# Fitting an antibody to the loops of a TfoX C-terminal domain

This site on a TfoX C-terminal domain-containing protein poses a mixed chemical problem. A small, polar loop offers an aspartate and serines, while the nearby tail presents leucine, proline and aromatic rings. An antibody Fv must cover the nonpolar surfaces while finding partners for the polar groups it takes out of water. All structures and outcomes here come from computation rather than measurement, and they may be mistaken.

Target sequence: MGELSKLPNIGKIVEEQLNQVGIYTEEQLARLGSRQAWLKIQSIDSSACINRLMGLEGAIRKIKKTELPEDVKKELKEFYQEHKLPFY

Starting Fv: VH: QVQLVQSGAEVKKPGASVKVSCKASGYTFTKYVINWMRQAPGQGLEWMGWIRIKKDRRTYADKFQGRVTFTLDTSISTAYMELSRLRSDDTAVYYCARTPDGSTKHRGRMIWGQGTLVTVSS VL: DVVMTQSPLSLPVTLGQPASISCRSSSSLLNQIGKNPLHWYLQKPGQSPQLLIYEASNRDSGVPDRFSGSGSGTDFTLKISRVEAEDVGVYYCQQRISGPYTFGQGTKLEIK

Antibody residues carry H: for the heavy chain or L: for the light chain, and target residues have no prefix. Numbering is sequential along each chain. Each mutant is built on the running best, initially the starting Fv, and compared with it.

## The polar loop and its surroundings

The first mutant combines H:p.Arg52Met, H:p.Gly108Leu and L:p.Gln32Met, and it is expected to be a stronger binder. H:Met52 still lies against Pro86 but lacks arginine's hydrogen bond to the Lys84 backbone. H:Gly108 only grazes Tyr88, and its replacement finds no lasting contact. L:Met32 gives up glutamine's contacts with Cys49 and adds packing on Asp45, keeping its backbone hydrogen bond there and its packing on Ser47, Ala48 and Arg52. The credit cannot be divided, and all three mutations enter the running best.

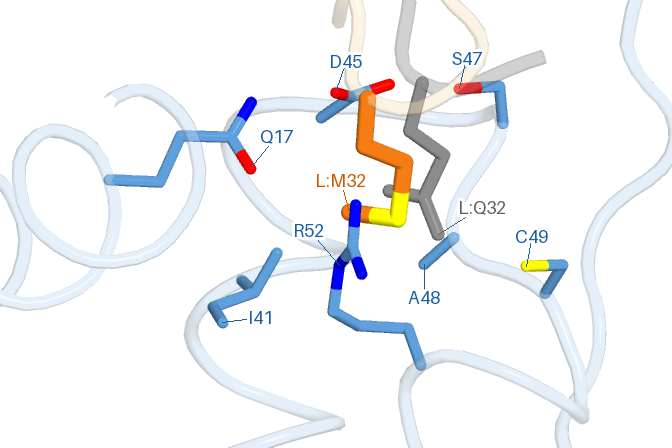
L:p.Gln32Met is shown with the old side chain in gray, the new one in orange, and target residues including Asp45, Ser47 and Arg52 in blue. These views use one predicted model apiece and draw its polar contacts as dashes; the description keeps to bonds found in a majority of the models.

Pairing H:p.Pro100Phe with L:p.Ser98Arg is expected to reduce affinity. Old and new residues have the same partners, Tyr88 and Ile44 respectively, and H:Met52 even gains contact with Leu85. The contacts do not explain the loss, though removing proline's restraint on the loop or adding bulk could matter.

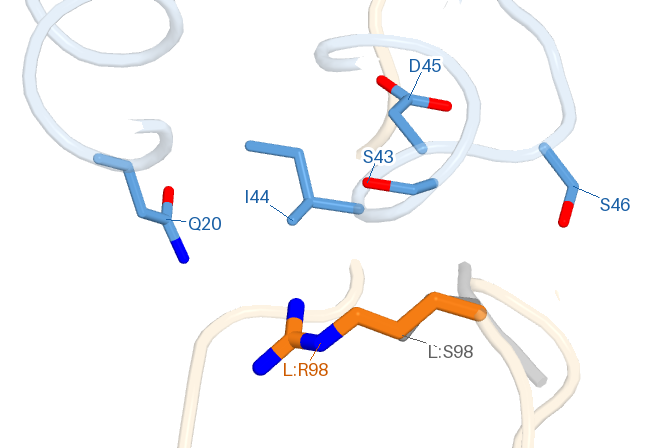
L:p.Ser98Arg appears beside target Ser43, Ile44 and Asp45.

With L:p.Met32Ser alone, predicted binding is reduced. Serine keeps the backbone bond and adds hydrogen bonds to Asp45 and Ser47, but methionine's packing disappears. A new hydrogen bond often just replaces one to water, so it may not repay the loss of covered surface.

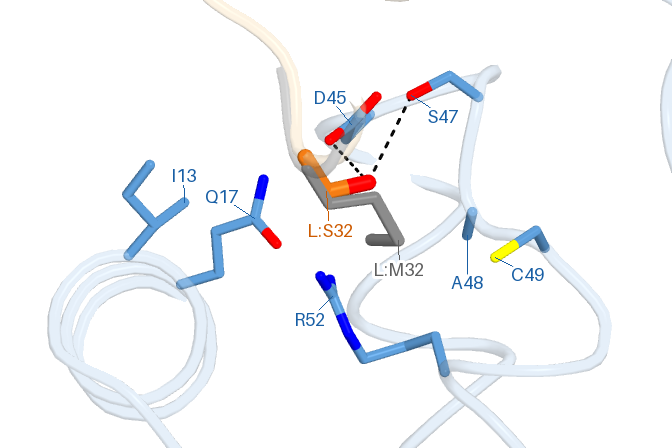
L:p.Met32Ser is drawn with target Asp45, Ser47, Ala48 and Arg52.

The mutant carrying L:p.Met32Gly and L:p.Ile97His comes out far behind in the prediction. L:Gly32 bonds to Asp45 and Arg52 through its backbone but has no side chain to pack. L:His97 retains isoleucine's contacts with Asp45 and Ser46 and adds a hydrogen bond to the Ile44 backbone. Elsewhere, H:Lys55 gains a bond to the Lys84 backbone, while L:His39 loses its bond to Tyr88. Lost methionine packing plausibly contributes, although either mutation could be costly.

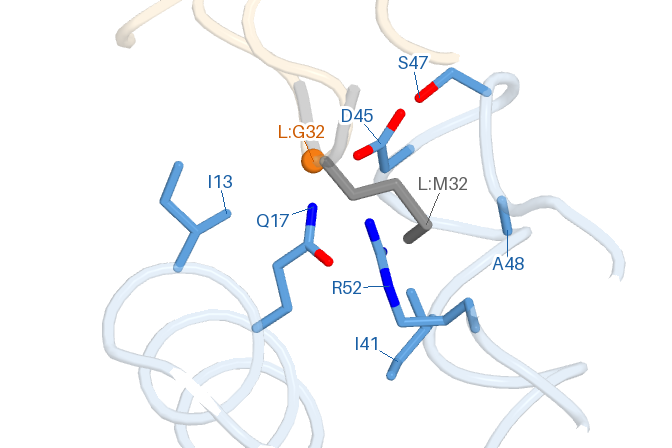
L:p.Met32Gly is seen near target Asp45, Ala48 and Arg52.

## Around Pro86 and Ser47

Together, H:p.Trp50Val and H:p.Met110Ile are expected to give a weaker binder. The broad ring of H:Trp50 rests on Pro86, whereas the much smaller valine makes no stable contact. H:Ile110 meets Tyr88 as methionine does. H:Arg57 gains a hydrogen bond to the Lys84 backbone, and L:His39 loses its bond to Tyr88. Aromatic faces suit proline rings, so uncovering Pro86 is a reasonable suspect.

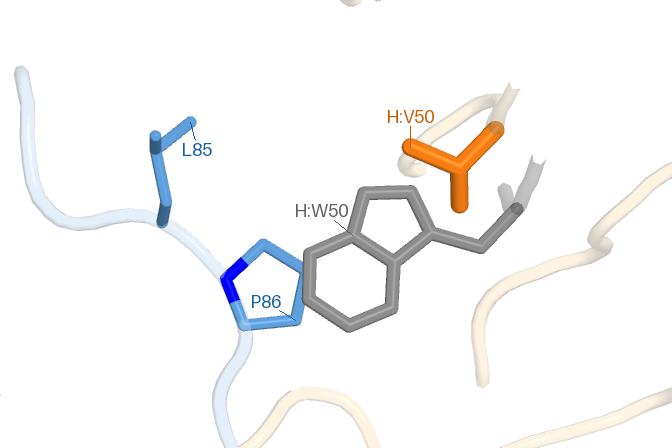
H:p.Trp50Val is shown with target Leu85 and Pro86.

L:p.Met32Tyr makes the antibody less likely to bind, by the model. Tyrosine preserves the backbone bond to Asp45, lies against Cys49 and Arg52, and hydrogen-bonds to Arg52. However, it no longer packs against Asp45, Ser47 or Ala48. A rigid ring may follow this loop less closely than a flexible methionine does.

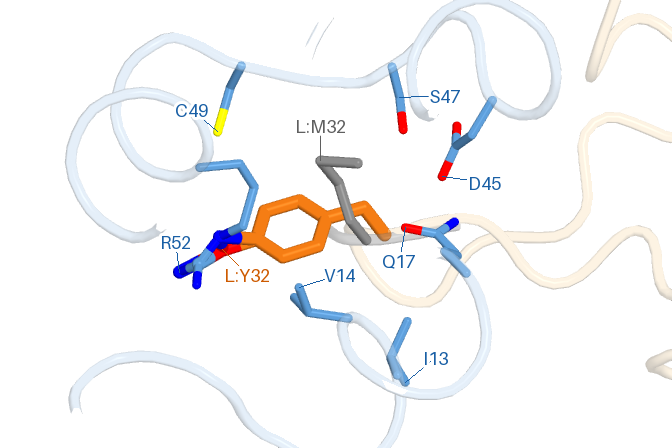
L:p.Met32Tyr appears among target Asp45, Cys49 and Arg52.

When L:p.Ile33Lys accompanies L:p.Ile97Gly, predicted binding is greatly reduced. L:Lys33 keeps contact with Ser47 but loses Phe87. L:Gly97 retains the backbone-to-backbone bond with Ser46, yet loses further bonding to that residue and the packing on Asp45. The disturbance spreads: L:Met32 lets go of Asp45, and H:Pro100 of Tyr88. New heavy-chain contacts with Glu82, His83 and Leu85 apparently cannot compensate.

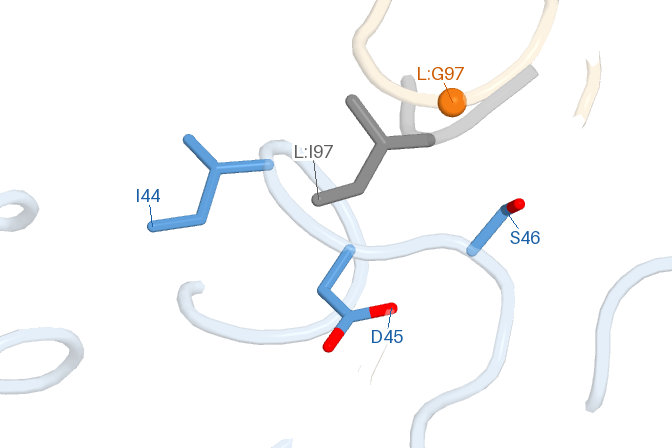
L:p.Ile97Gly is drawn beside target Ile44, Asp45 and Ser46.

H:p.Met52Gln is expected to enhance affinity, and it joins the running best. Both side chains lie against Pro86, so the contacts leave the gain unexplained. Glutamine is similar in length to methionine, and its polar tip may simply be more comfortable where water reaches it.

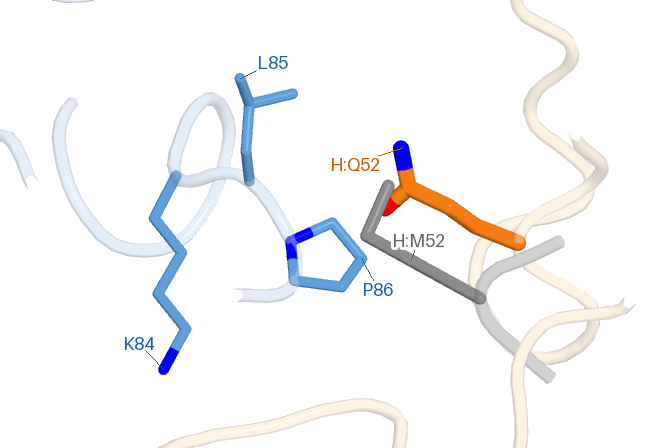
H:p.Met52Gln is shown alongside target Lys84, Leu85 and Pro86.

## CDR-L3 and the neighboring loops

With L:p.Arg96Ser, the antibody is far less likely to bind, by the model. L:Arg96 packs against the terminal Tyr88, but the mutant cannot be placed reliably on the target, so serine's contacts are unknown. Shortening the side chain may remove support that Tyr88 needs in this particular sequence background.

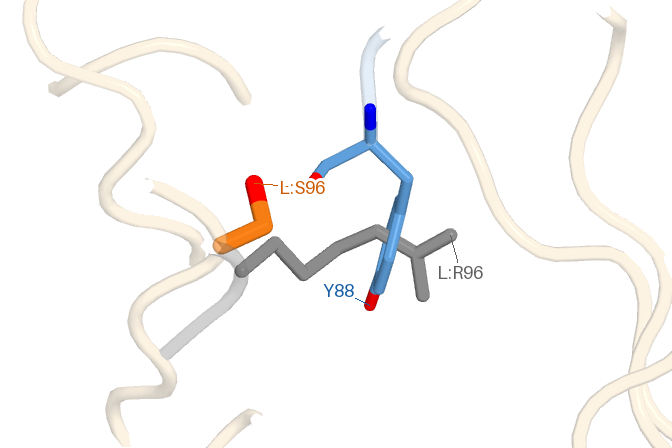
L:p.Arg96Ser appears with target Tyr88.

Combining H:p.Val33Tyr, L:p.Asn31Thr and L:p.Ile97His is expected to reduce affinity sharply. In the running best, H:Val33 touches Pro86, L:Asn31 touches Ser47, and the L:Ile97 backbone bonds to Ser46. The mutations thus alter partners of both the tail and the polar loop. With no trustworthy arrangement for the new complex, none can be singled out.

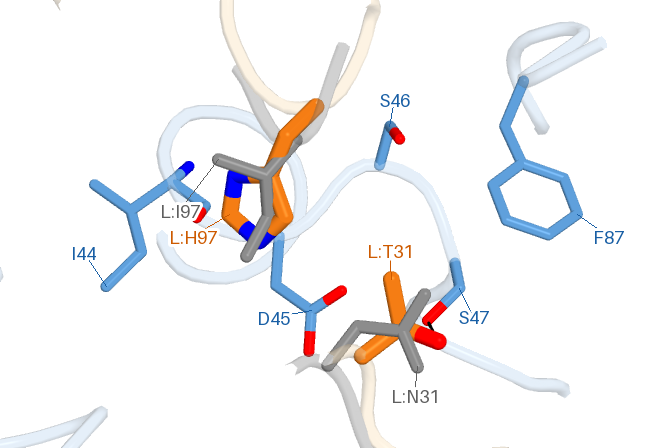
L:p.Ile97His and L:p.Asn31Thr are drawn near target Asp45, Ser46 and Ser47.

The single mutant L:p.Ser98Asp is expected to be a much weaker binder. Serine sits against Ile44, while the aspartate version finds no convincing binding geometry. A carboxylate here might be repelled by nearby Asp45 or be costly to strip of water, though no modelled contact confirms either idea.

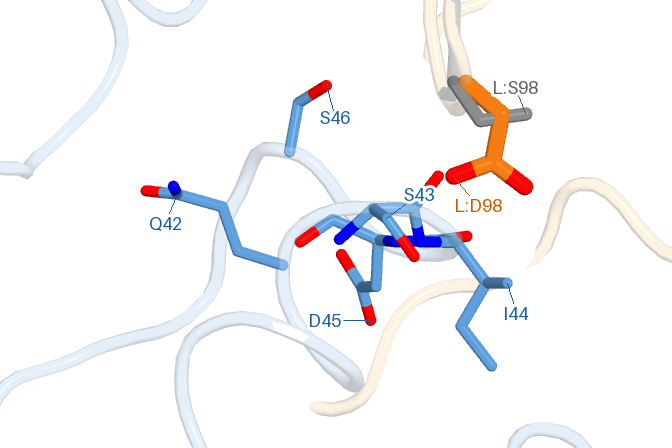
L:p.Ser98Asp is overlaid on the earlier design's pose, beside target Ser43, Ile44 and Asp45.

H:p.Val33Ile with L:p.Asn31Arg comes out far behind in the prediction. The original residues rest on Pro86 and Ser47 respectively, and the mutant's placement is too uncertain to assign new contacts. Both replacements are larger, so crowding is possible, but the pair cannot show where it would arise.

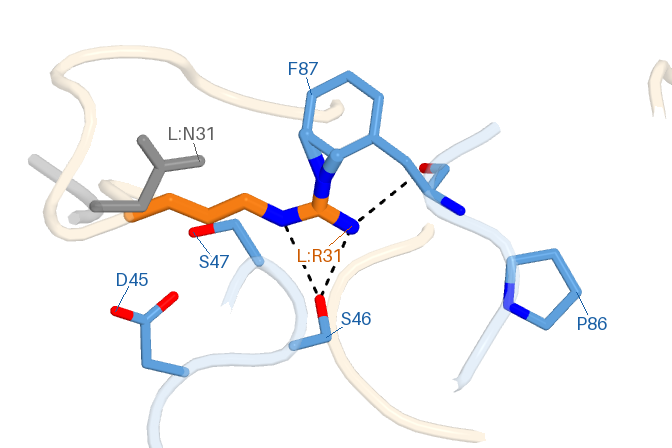
L:p.Asn31Arg is seen with target Ser46, Ser47 and Phe87.

For H:p.Gln52Trp, L:p.Met32Ser and L:p.Tyr101Arg together, predicted binding is essentially unchanged, and the running best stays. H:Trp52 extends glutamine's Pro86 contact to Lys84 and Leu85. L:Ser32 trades packing for hydrogen bonds to Ser47, and L:Arg101 bonds to Ser46 as tyrosine does. Hydrogen bonds around Gln81 rearrange, while Tyr88 gains contact with H:Trp50 and loses its bond to L:His39. Since L:Ser32 alone is unfavorable in the earlier prediction, this neutral result may conceal opposing effects.

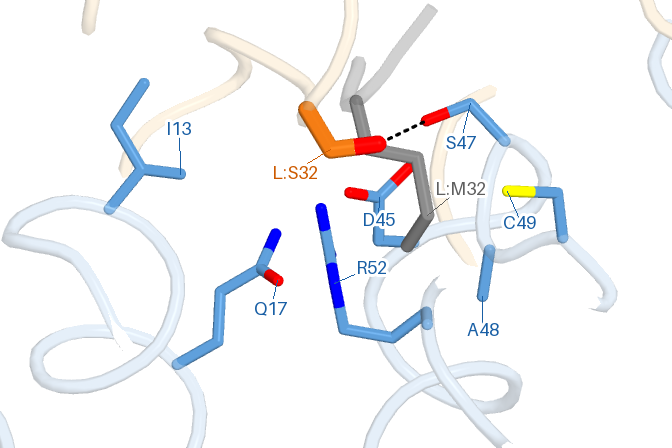
L:p.Met32Ser is shown near target Asp45, Ser47, Cys49 and Arg52.

## The tail from Lys84 to Tyr88 and the adjoining loop

H:p.Asp101His plus L:p.Glu55Asp is expected to reduce affinity greatly. H:Asp101 only brushes Pro86, whereas histidine forms a backbone-to-backbone bond with Phe87. L:Asp55 skims Tyr88, where glutamate has no regular target partner. Meanwhile, L:Met32 shifts from Asp45 and Ser47 toward Gln17 and Ile41, and L:His39 loses its bond to Tyr88. The local gain seems to come at the expense of the wider fit.

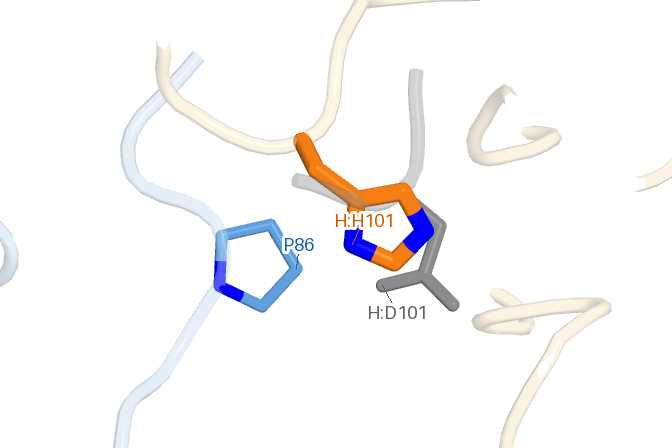
H:p.Asp101His appears next to target Pro86.

A mutant with H:p.Gly102Ala, L:p.Ile97Trp and L:p.Tyr101Arg is much less likely to bind, by the model. Beforehand, H:Gly102 lightly touches Pro86 and Phe87, and both light-chain residues bond to Ser46. Afterward, no dependable complex emerges. L:Arg101 also occurs in the neutral mutant, which tentatively points toward tryptophan's bulk or the loss of glycine's flexibility.

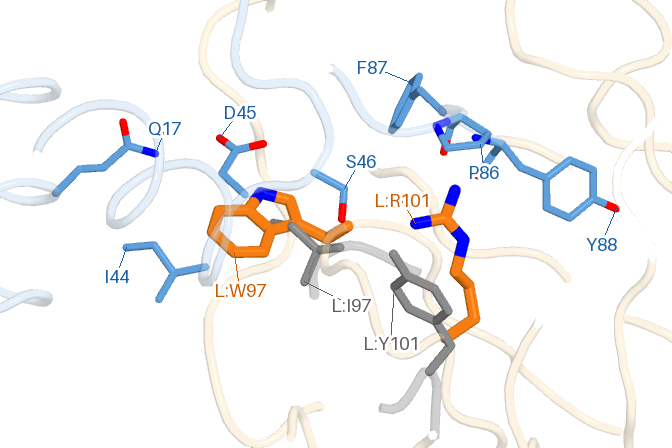
L:p.Ile97Trp and L:p.Tyr101Arg are superimposed on the earlier design's pose, with target Asp45, Ser46 and Tyr88.

On its own, H:p.Gln52Trp comes out ahead in the prediction and becomes the running best. Where glutamine meets only Pro86, the indole spreads across Lys84, Leu85 and Pro86. H:Trp50 also reaches Leu85, and H:Arg57 bonds to the Lys84 backbone. Broader coverage probably outweighs the new proximity of H:Lys55 to the similarly charged Lys84. This suggests that the light-chain mutations in the neutral mutant mask a benefit from tryptophan.

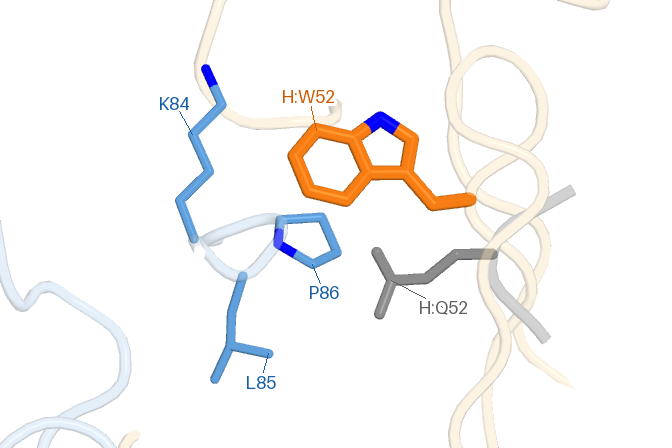
H:p.Gln52Trp is drawn with target Lys84, Leu85 and Pro86.

With L:p.Ile33Lys and L:p.Arg96Ser, predicted binding is improved, and both are carried forward. L:Lys33 preserves isoleucine's packing on Ser47 and Phe87, presumably through its hydrocarbon stem. L:Ser96 still touches Tyr88 and adds a hydrogen bond to its backbone. Tyr88 also gains a bond from L:Gln94 and packing from L:Tyr101, while L:Asn31 and L:Met32 give up some packing on the polar loop.

Removing arginine may let Tyr88 settle among more partners. Yet both mutations appear earlier in mutants with large predicted losses. L:Lys33 now has L:Ile97 intact, and L:Ser96 has both L:Lys33 and H:Trp52 for company, so their value apparently depends on the surrounding sequence.

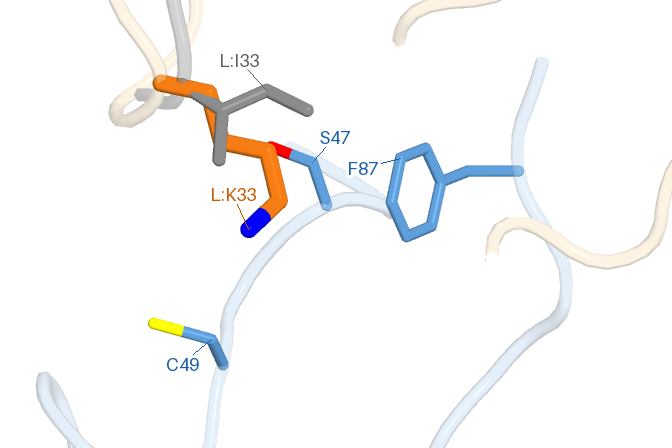
L:p.Ile33Lys is seen beside target Ser47, Cys49 and Phe87.

Introducing H:p.Arg57Glu and L:p.Ile97Trp is expected to give a much weaker binder, so neither is kept. H:Arg57 donates a hydrogen bond to the Lys84 backbone, which a charged glutamate side chain cannot do. L:Ile97 packs against Asp45 and bonds to Ser46, an arrangement that tryptophan might crowd. Both explanations remain inferences, because the mutant has no well-defined position on the target.

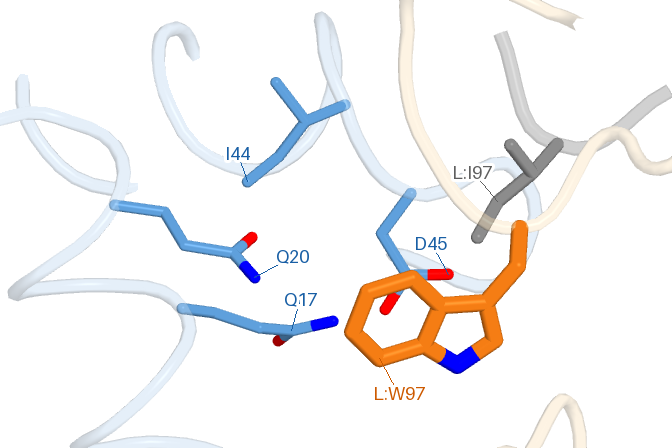
L:p.Ile97Trp appears near target Gln17, Gln20, Ile44 and Asp45.

## The whole interface

The best design of the series carries H:p.Arg52Trp, H:p.Gly108Leu, L:p.Gln32Met, L:p.Ile33Lys and L:p.Arg96Ser. It is expected to be a much stronger binder than the starting Fv, and its interface is modelled with confidence.

Final Fv: VH: QVQLVQSGAEVKKPGASVKVSCKASGYTFTKYVINWMRQAPGQGLEWMGWIWIKKDRRTYADKFQGRVTFTLDTSISTAYMELSRLRSDDTAVYYCARTPDGSTKHRLRMIWGQGTLVTVSS VL: DVVMTQSPLSLPVTLGQPASISCRSSSSLLNMKGKNPLHWYLQKPGQSPQLLIYEASNRDSGVPDRFSGSGSGTDFTLKISRVEAEDVGVYYCQQSISGPYTFGQGTKLEIK

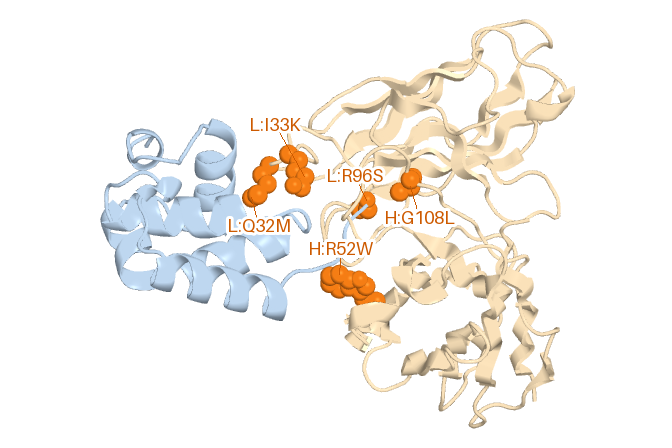
The whole final complex shows the target in pale blue and the antibody in pale orange, with side chains that differ from the start as orange spheres.

Along the target's tail, the predictions favor broad aromatic cover from H:Trp50 and H:Trp52, with compact H:Val33 against Pro86 and a hydrogen-bond donor, H:Arg57, at the Lys84 backbone. The backbones of H:Asp101 and H:Gly102 hold Phe87. Tyr88 sits among nonpolar groups from H:Pro100, H:Leu108, H:Met110 and L:Tyr101, with polar partners in L:Gln94 and L:Ser96. That serine is favored only in the design that also has L:Lys33 and H:Trp52.

At the polar loop, the predictions favor flexible nonpolar packing from L:Met32, backbone hydrogen bonds to Asp45 and Ser46, and small, neutral L:Ser98 against Ile44. They also favor keeping L:Ile97, since every mutant replacing it falls far behind, although none changes it alone. They argue against placing charge beside Ile44, shrinking the cover over Pro86, or trading methionine's packing for extra hydrogen bonds.